# Side-chain requirements at a nanobody–oxidoreductase interface

The target is a deazaflavin-dependent oxidoreductase of the nitroreductase family, from Chloroflexota: MTDEIGEQLAGWGIAVRIETRGRVSGRPVAVAVGFIEESDGSLLVAAGDPNAGWARNLEADPGCRVTVGDRSWDAVAEPLDGREAARAVTGLILRYGTPAERLGRGPAFRLHPAGDGEVESGHESGV

The starting binder is a nanobody (VHH) of 117 residues: QVQLQESGGGLVQAGGSLRLSCKASGIIFRRYFMTWYRQAPGKERELVALITIEGKIYTVDSVKGRFTISRDNVQNTVYLEMNNLKPEDTAVYYCNALVVMIGLQYWGQGTQVTVSS

A model of the two together, with the target as the first chain:
């Protein structure tokens, strides 16, 4: 969702706002989608359409900025496959509802927080 | 075929109350987020209130404390109780059913609310 309801849902923390880099334009493209928060702080998301622009952007460049409520952070997308993708889609349907005819047709991702992980894993001492 | 039918609009004096209803058919109602929007003359359509499938309620700040959304999953109906109405609440009010996962929305035809000063 790229409209007013998507922005409001993200502001309420019901959806995650994902800002991706456009794979053709190189410019930021923002959408709001449903999410499941995992115990490690990562988010599970799924596209309802295999050709969803935001999902194709993440396949080309996995870096993104995410916003839930009043908090924002950088993240890195990991494509999900098999059982993990099925679990993510099932959880999203349970939380958000959906008509059955559109279930699980697009890619799913885990969005790993990148700010703390990149700092902690890479260059905390390399000033 | 999905149909959302709003009712309960009308003319009311400032400080008054109205209750809007929206009856849904052609969907499994309990599985949808339900939303009220409004559109004042010359303005963009704006979200007013939302209720989740679990029944959690969200309202925008401009109407918080005055408007209450609710749902009846037996009657397939969503309501907007509007209290302490102000002239700036004058708008066409639209019912909306939302499929968050794919961004699909179904819209009602709207019902006019006019608040006189």
């Amino acid at each position: 969702m790229t409209d007013e309801i998507g922005e409001q849902l993200a502001g309420w923390g019901i959806a995650v706002r994902i800002e991706t880099r456009g794979r053709v334009s190189g410019r930021p493209v923002a959408v709001a989608v449903g999410f499941i928060e995992e115990s490690d702080g990562s988010l599970l998301v799924a596209a309802g359409d295999p050709n969803a622009g935001w999902a194709r952007n993440l396949e080309a460049d996995p870096g993104c900025r995410v916003t839930v409520g009043d908090r924002s952070w950088d993240a890195v997308a990991e494509p999900l496959d098999g059982r993990e993708a099925a679990r993510a889609v099932t959880g999203l349907i349970l939380r958000y509802g959906t008509p059955a005819e559109r279930l699980g047709r697009g890619p799913a991702f885990r969005l790993h927080p990148a700010g703390d992980g990149e700092v902690e894993s890479g260059h905390e001492s390399g000033v | 075929q999905v149909q959302l039918q709003e009712s309960g609009g009308g003319l009311v004096q400032a400080g008054g109350s109205l209750r809007l209803s929206c009856k849904a058919s052609g969907i499994i109602f309990r599985r949808y987020f339900m939303t009220w929007y409004r559109q004042a003359p010359g303005k963009e359509r704006e979200l007013v209130a939302l209720i989740t499938i679990e029944g959690k309620i969200y309202t925008v700040d401009s109407v918080k404390g005055r408007f209450t959304i609710s749902r009846d999953n037996v009657q397939n109906t969503v309501y907007l109780e509007m209290n302490n109405l102000k002239p700036e609440d004058t708008a066409v009010y639209y019912c909306n059913a939302l499929v968050v996962m794919i961004g699909l929305q179904y819209w009602g035809q709207g019902t006019q609310v006019t608040v006189s000063s």

The site has two parts. Near the target's N-terminus, the helical residues I5, L9 and W12 and the loop residue I14 form a hydrophobic patch, met largely by the nanobody's framework and CDR2. A second stretch, from target V89 to R102, includes the helical L92 and Y96 and mainly faces CDR3. Numbering is sequential along each chain and follows no antibody scheme.

All structures here are computed models, and all binding outcomes are predictions drawn from them rather than measurements. Each variant is built on and compared with the current lead, initially the starting design.

## CDR2 against target W12

The first variant, Y58W, replaces a CDR2 tyrosine that rests against target W12 and I14. The predicted outcome is a loss of affinity. The tryptophan keeps both contacts, but binder L50 and V60 lose theirs with target W12, which suggests that the larger ring displaces its neighbours. Y58 stays.

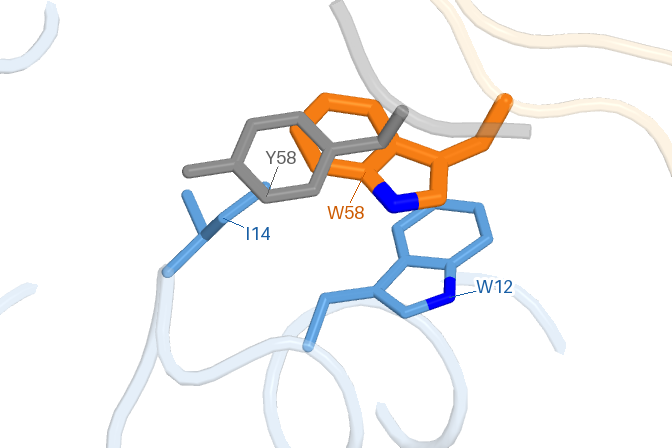
Y58W beside target W12 and I14, with the old side chain in gray, the new one in orange and target residues in blue. Only one of the repeated predictions is pictured each time, with dashes for its possible hydrogen bonds; only those that persist from model to model count as bonds in the text.

L50N alters a CDR2 leucine that also lies against target W12. Binding is predicted to be greatly weakened relative to the current lead. The asparagine still meets W12, and binder L98 picks up target M1, but a polar amide is probably a poor substitute for hydrocarbon against the indole ring. The edit is dropped.

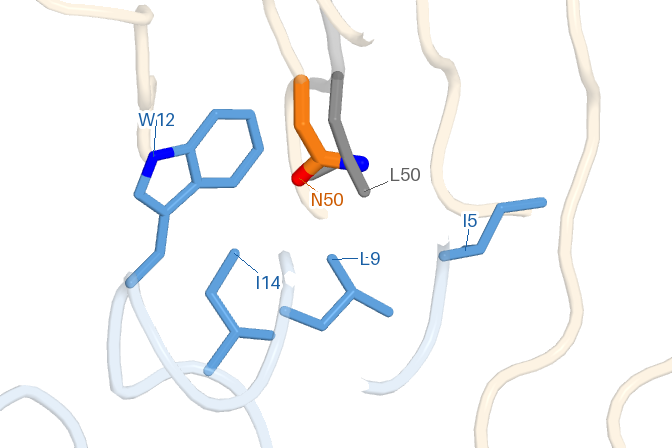
L50N with target I5, L9, W12 and I14.

## Across target W12, I14 and Y96

The next variant combines F33L and V100I. Binder F33, in CDR1, bridges target I14 and Y96, while V100, in CDR3, touches target L9 and Y96. The expectation is that the pair weakens binding severely. L33 only grazes its two partners, I100 exchanges target L9 for V33, and binder L50 loses target W12. The loosened bridge is a plausible cause, although this variant cannot separate the edits. Neither is kept.

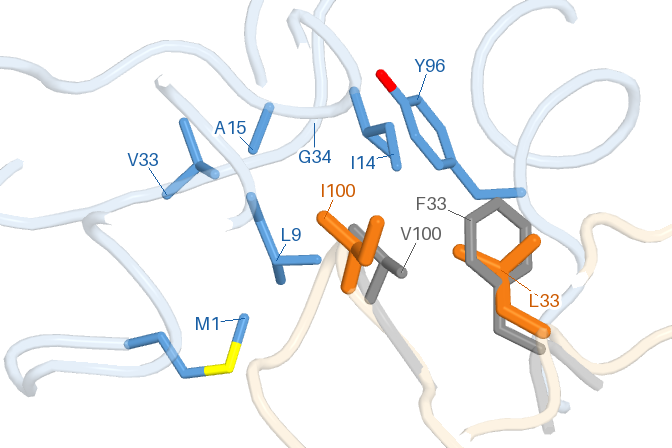
F33L and V100I among target residues including L9, I14, V33 and Y96.

F33M alone replaces the same bridging ring with a flexible chain. With this edit, the modelled complex weakens. Methionine still reaches target I14 and Y96, while binder L47 loses target I5. A flat, rigid ring may support this junction better, and F33 is retained.

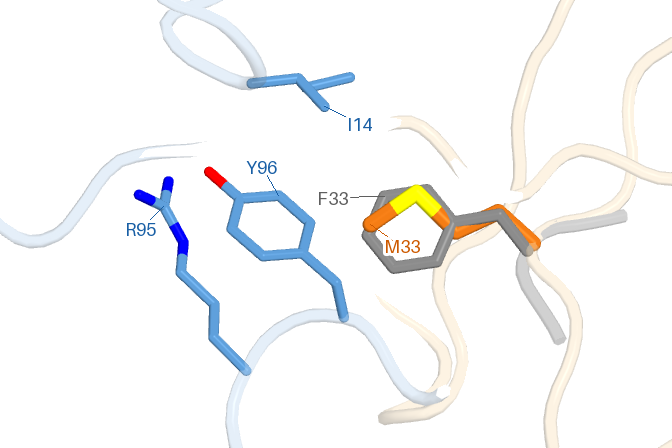
F33M with target I14, R95 and Y96.

L50D puts an aspartate in place of the leucine facing target W12. Set against the current lead, this variant is predicted to be a far weaker binder and is discarded. No reliable bound arrangement emerges, so its contacts cannot be read. The cost of burying a charge against a hydrophobic patch is a likely explanation.

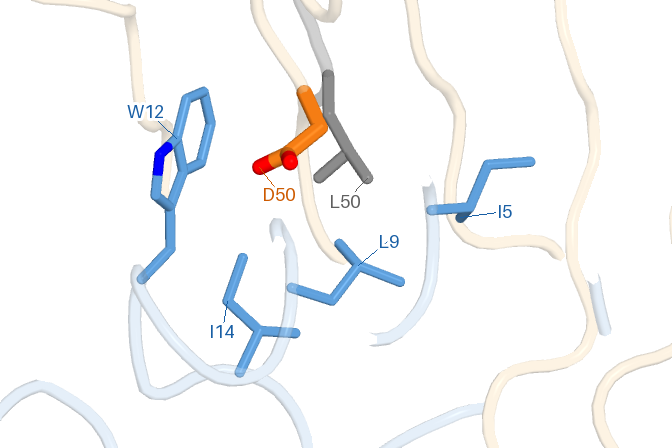
L50D with target I5, L9, W12 and I14.

## CDR3 against the helix at target L92

M101L changes a CDR3 methionine that touches target V89 and L92. The computation suggests better binding, and the variant becomes the current lead. The leucine keeps target L92, gives up V89 and adds I93 and Y96. Its shorter, less flexible side chain probably fits this helical surface more closely and loses less freedom on binding.

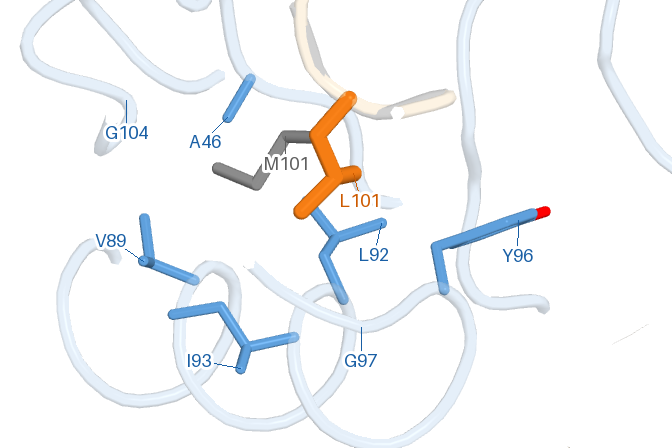
M101L among target residues including V89, L92, I93 and Y96.

L101I exchanges that leucine, seated against target L92, I93 and Y96, for its isomer. The predicted outcome is a large loss of affinity. Isoleucine holds L92 and I93 but contacts target T98 instead of Y96, and binder R31 gains target G97. Since size and hydrophobicity hardly change, branching next to the backbone seems to be the difficulty. L101 is carried forward.

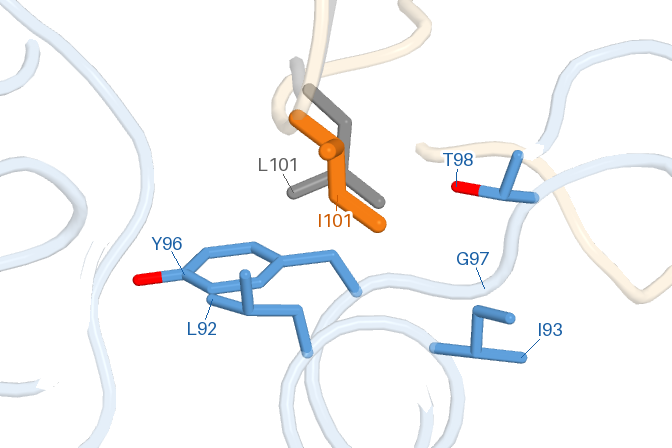
L101I with target L92, I93, Y96, G97 and T98.

## The aromatic residues around target I14

F33M and Y58H together replace two rings that share target I14, with F33 also meeting target Y96 and Y58 meeting target W12. The prediction is for much weaker binding than in the current lead, so both edits are dropped. The new residues keep those partners, and binder L47 loses a contact with target Q8, which hardly explains so large an effect. The smaller, more polar histidine may add to the methionine's cost, but Y58H is not tested alone.

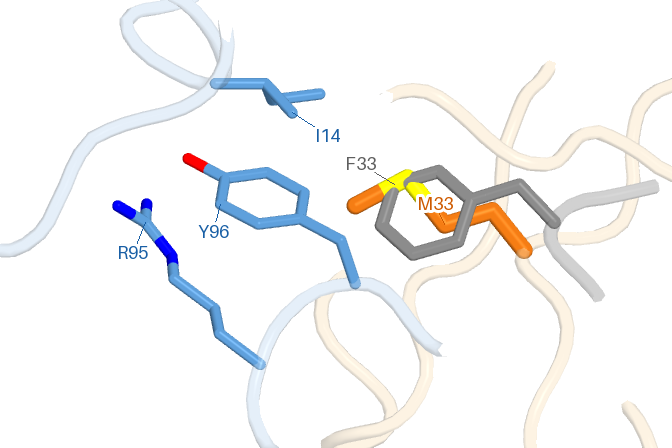
The F33M edit of this pair, with target I14, R95 and Y96.

F33L, now on its own, removes the ring between target I14 and Y96. It is expected to weaken binding sharply. Leucine merely brushes I14 and no longer reaches Y96, so this edit suffices for a large predicted loss without V100I. Leucine seems too short to span a gap that methionine crosses and phenylalanine fills better. The current lead is unchanged.

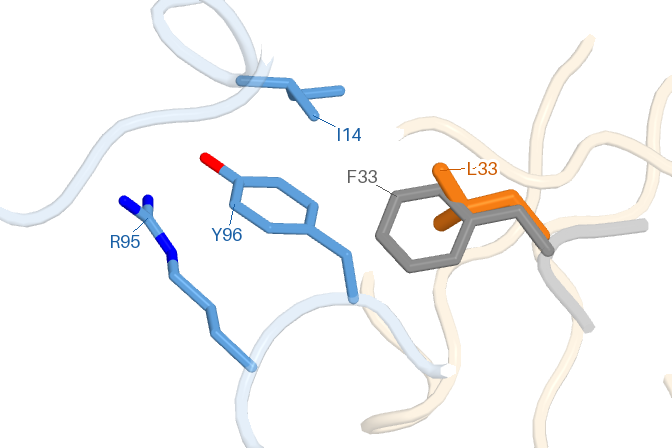
F33L with target I14, R95 and Y96.

## The loop at target P99

Y32V in CDR1 and V99H in CDR3 alter two residues that both touch target P99 in the current lead. Owing to the pair, the modelled complex strengthens, and both edits are carried forward. V32 has no persistent target contact, H99 stays against P99, and binder L101 gains target L103. The histidine ring may stack well on proline, or removing the tyrosine may let CDR3 settle, but neither edit can be credited separately.

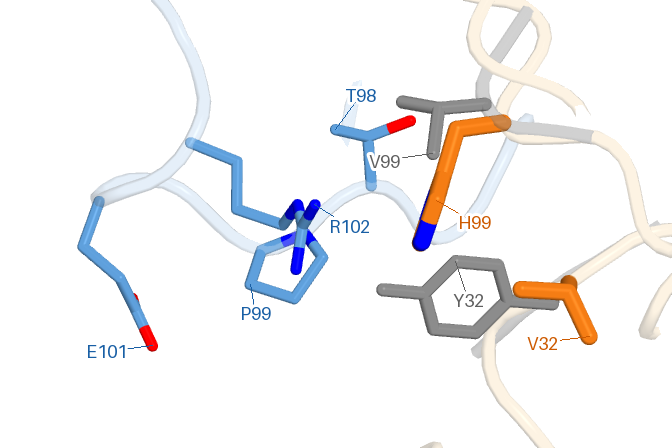
Y32V and V99H with target T98, P99, E101 and R102.

## Packing around target W12 and Y96

L50Y places an aromatic ring where leucine meets target W12. Compared with the current lead, this variant is a far weaker binder by prediction, and it is set aside. The model finds no dependable placement for the nanobody. Tyrosine is probably too bulky, which, together with the asparagine and aspartate results, points to a need for both moderate size and nonpolar character.

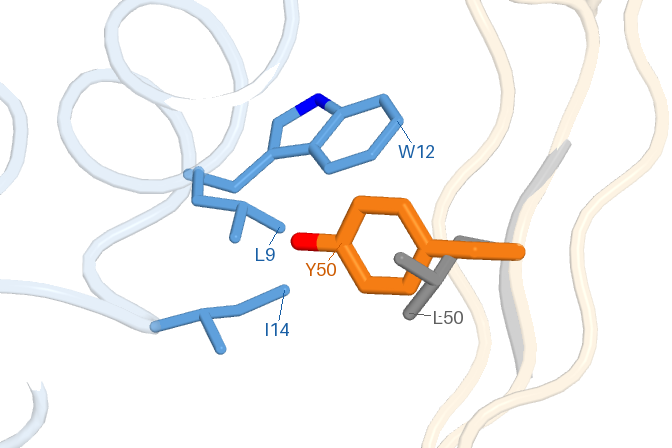
L50Y laid onto the earlier design's pose, with target L9, W12 and I14.

V100I adds one carbon to a valine that contacts target Y96 in the current lead. The calculation points to poorer binding. Isoleucine keeps Y96 and reaches target L9, and binder L98 gains target M1, so the contacts do not explain the loss. The extra bulk may strain the seating of CDR3, and V100 remains.

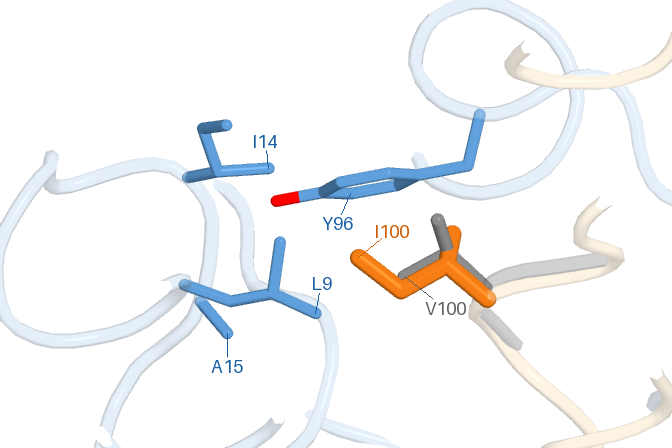
V100I with target L9, I14, A15 and Y96.

F33M is next paired with Q105L, changing the bridge between target I14 and Y96 and a CDR3 glutamine that only skims target I5. The predicted result is reduced affinity, and neither edit is kept. M33 holds both partners, L105 makes no lasting contact, and the nanobody shifts on the target. Binder Y37, L47 and L50 gain target I5, L9 and I14 respectively, while binder I53 and L101 lose target Y96. Added contact near the N-terminus apparently fails to compensate. The outcome resembles that of F33M alone, leaving the effect of Q105L uncertain.

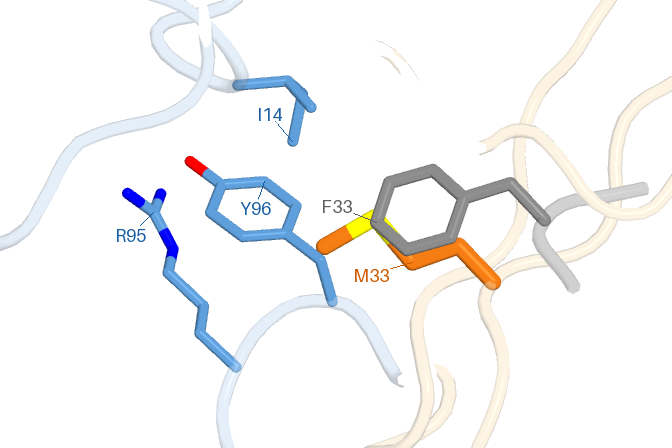
The F33M edit of this variant, with target I14, R95 and Y96.

I53H replaces a CDR2 isoleucine lying against target R95 and Y96. Binding is computed to be weakened relative to the current lead. Histidine keeps Y96 but trades R95 for target G97. An aliphatic side chain may better suit the hydrocarbon portion of the arginine, and I53 is retained.

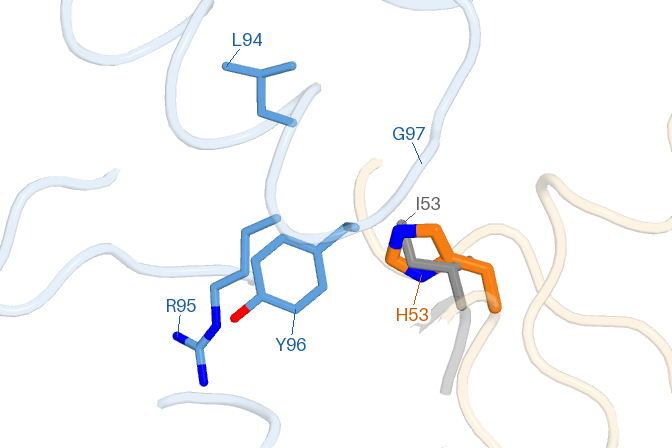
I53H with target L94, R95, Y96 and G97.

V100F substitutes a large ring for the valine beside target Y96. The expectation is that it weakens binding, and it is not adopted. Phenylalanine reaches target M1, L9, I14, A15 and G34 as well as Y96. As with isoleucine, the wider reach may reflect crowding in a space that valine already fills adequately.

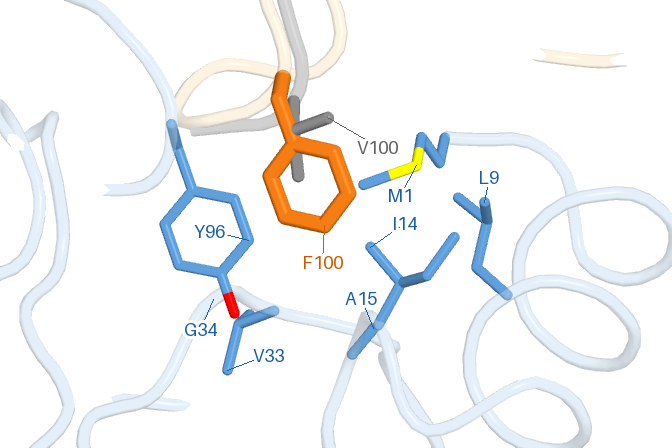
V100F among target residues including M1, L9, I14, A15, G34 and Y96.

## The interface as a whole

The best design overall carries Y32V, V99H and M101L: QVQLQESGGGLVQAGGSLRLSCKASGIIFRRVFMTWYRQAPGKERELVALITIEGKIYTVDSVKGRFTISRDNVQNTVYLEMNNLKPEDTAVYYCNALHVLIGLQYWGQGTQVTVSS

It is predicted to bind far better than the starting design, and its interface is modelled with confidence.

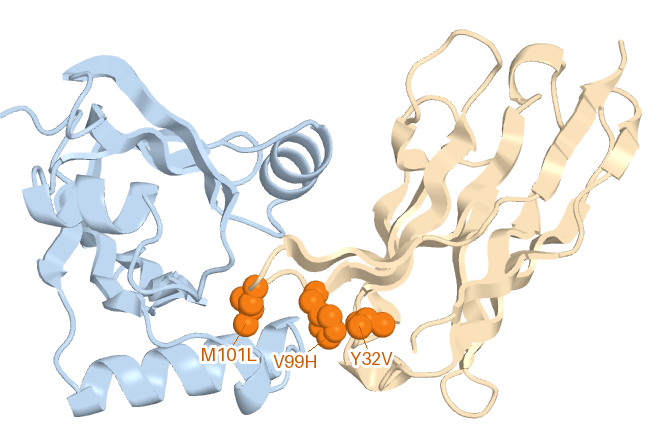
The final complex, with the target in pale blue, the binder in pale orange and the side chains changed by Y32V, V99H and M101L as orange spheres.

The predictions favor a largely hydrophobic binder surface fitted closely around target W12, I14 and Y96. Binder L47, L50, Y58 and V60 surround W12, with leucine preferred at position 50 and tyrosine at 58; L47 and V60 are untested. Among the residues tried, the binder does best with phenylalanine at 33 to bridge target I14 and Y96, an aliphatic isoleucine at 53, a small valine at 100 and leucine at 101 against target L92 and Y96. Near target P99, binder H99 and V32 are favored as a pair.

The predictions disfavor polar, charged or bulky residues at binder position 50, loss of the ring at 33, tryptophan at 58, histidine at 53, enlargement at 100 and branching next to the backbone at 101. At this site, they favor a side chain of matching shape over one that simply touches more of the target.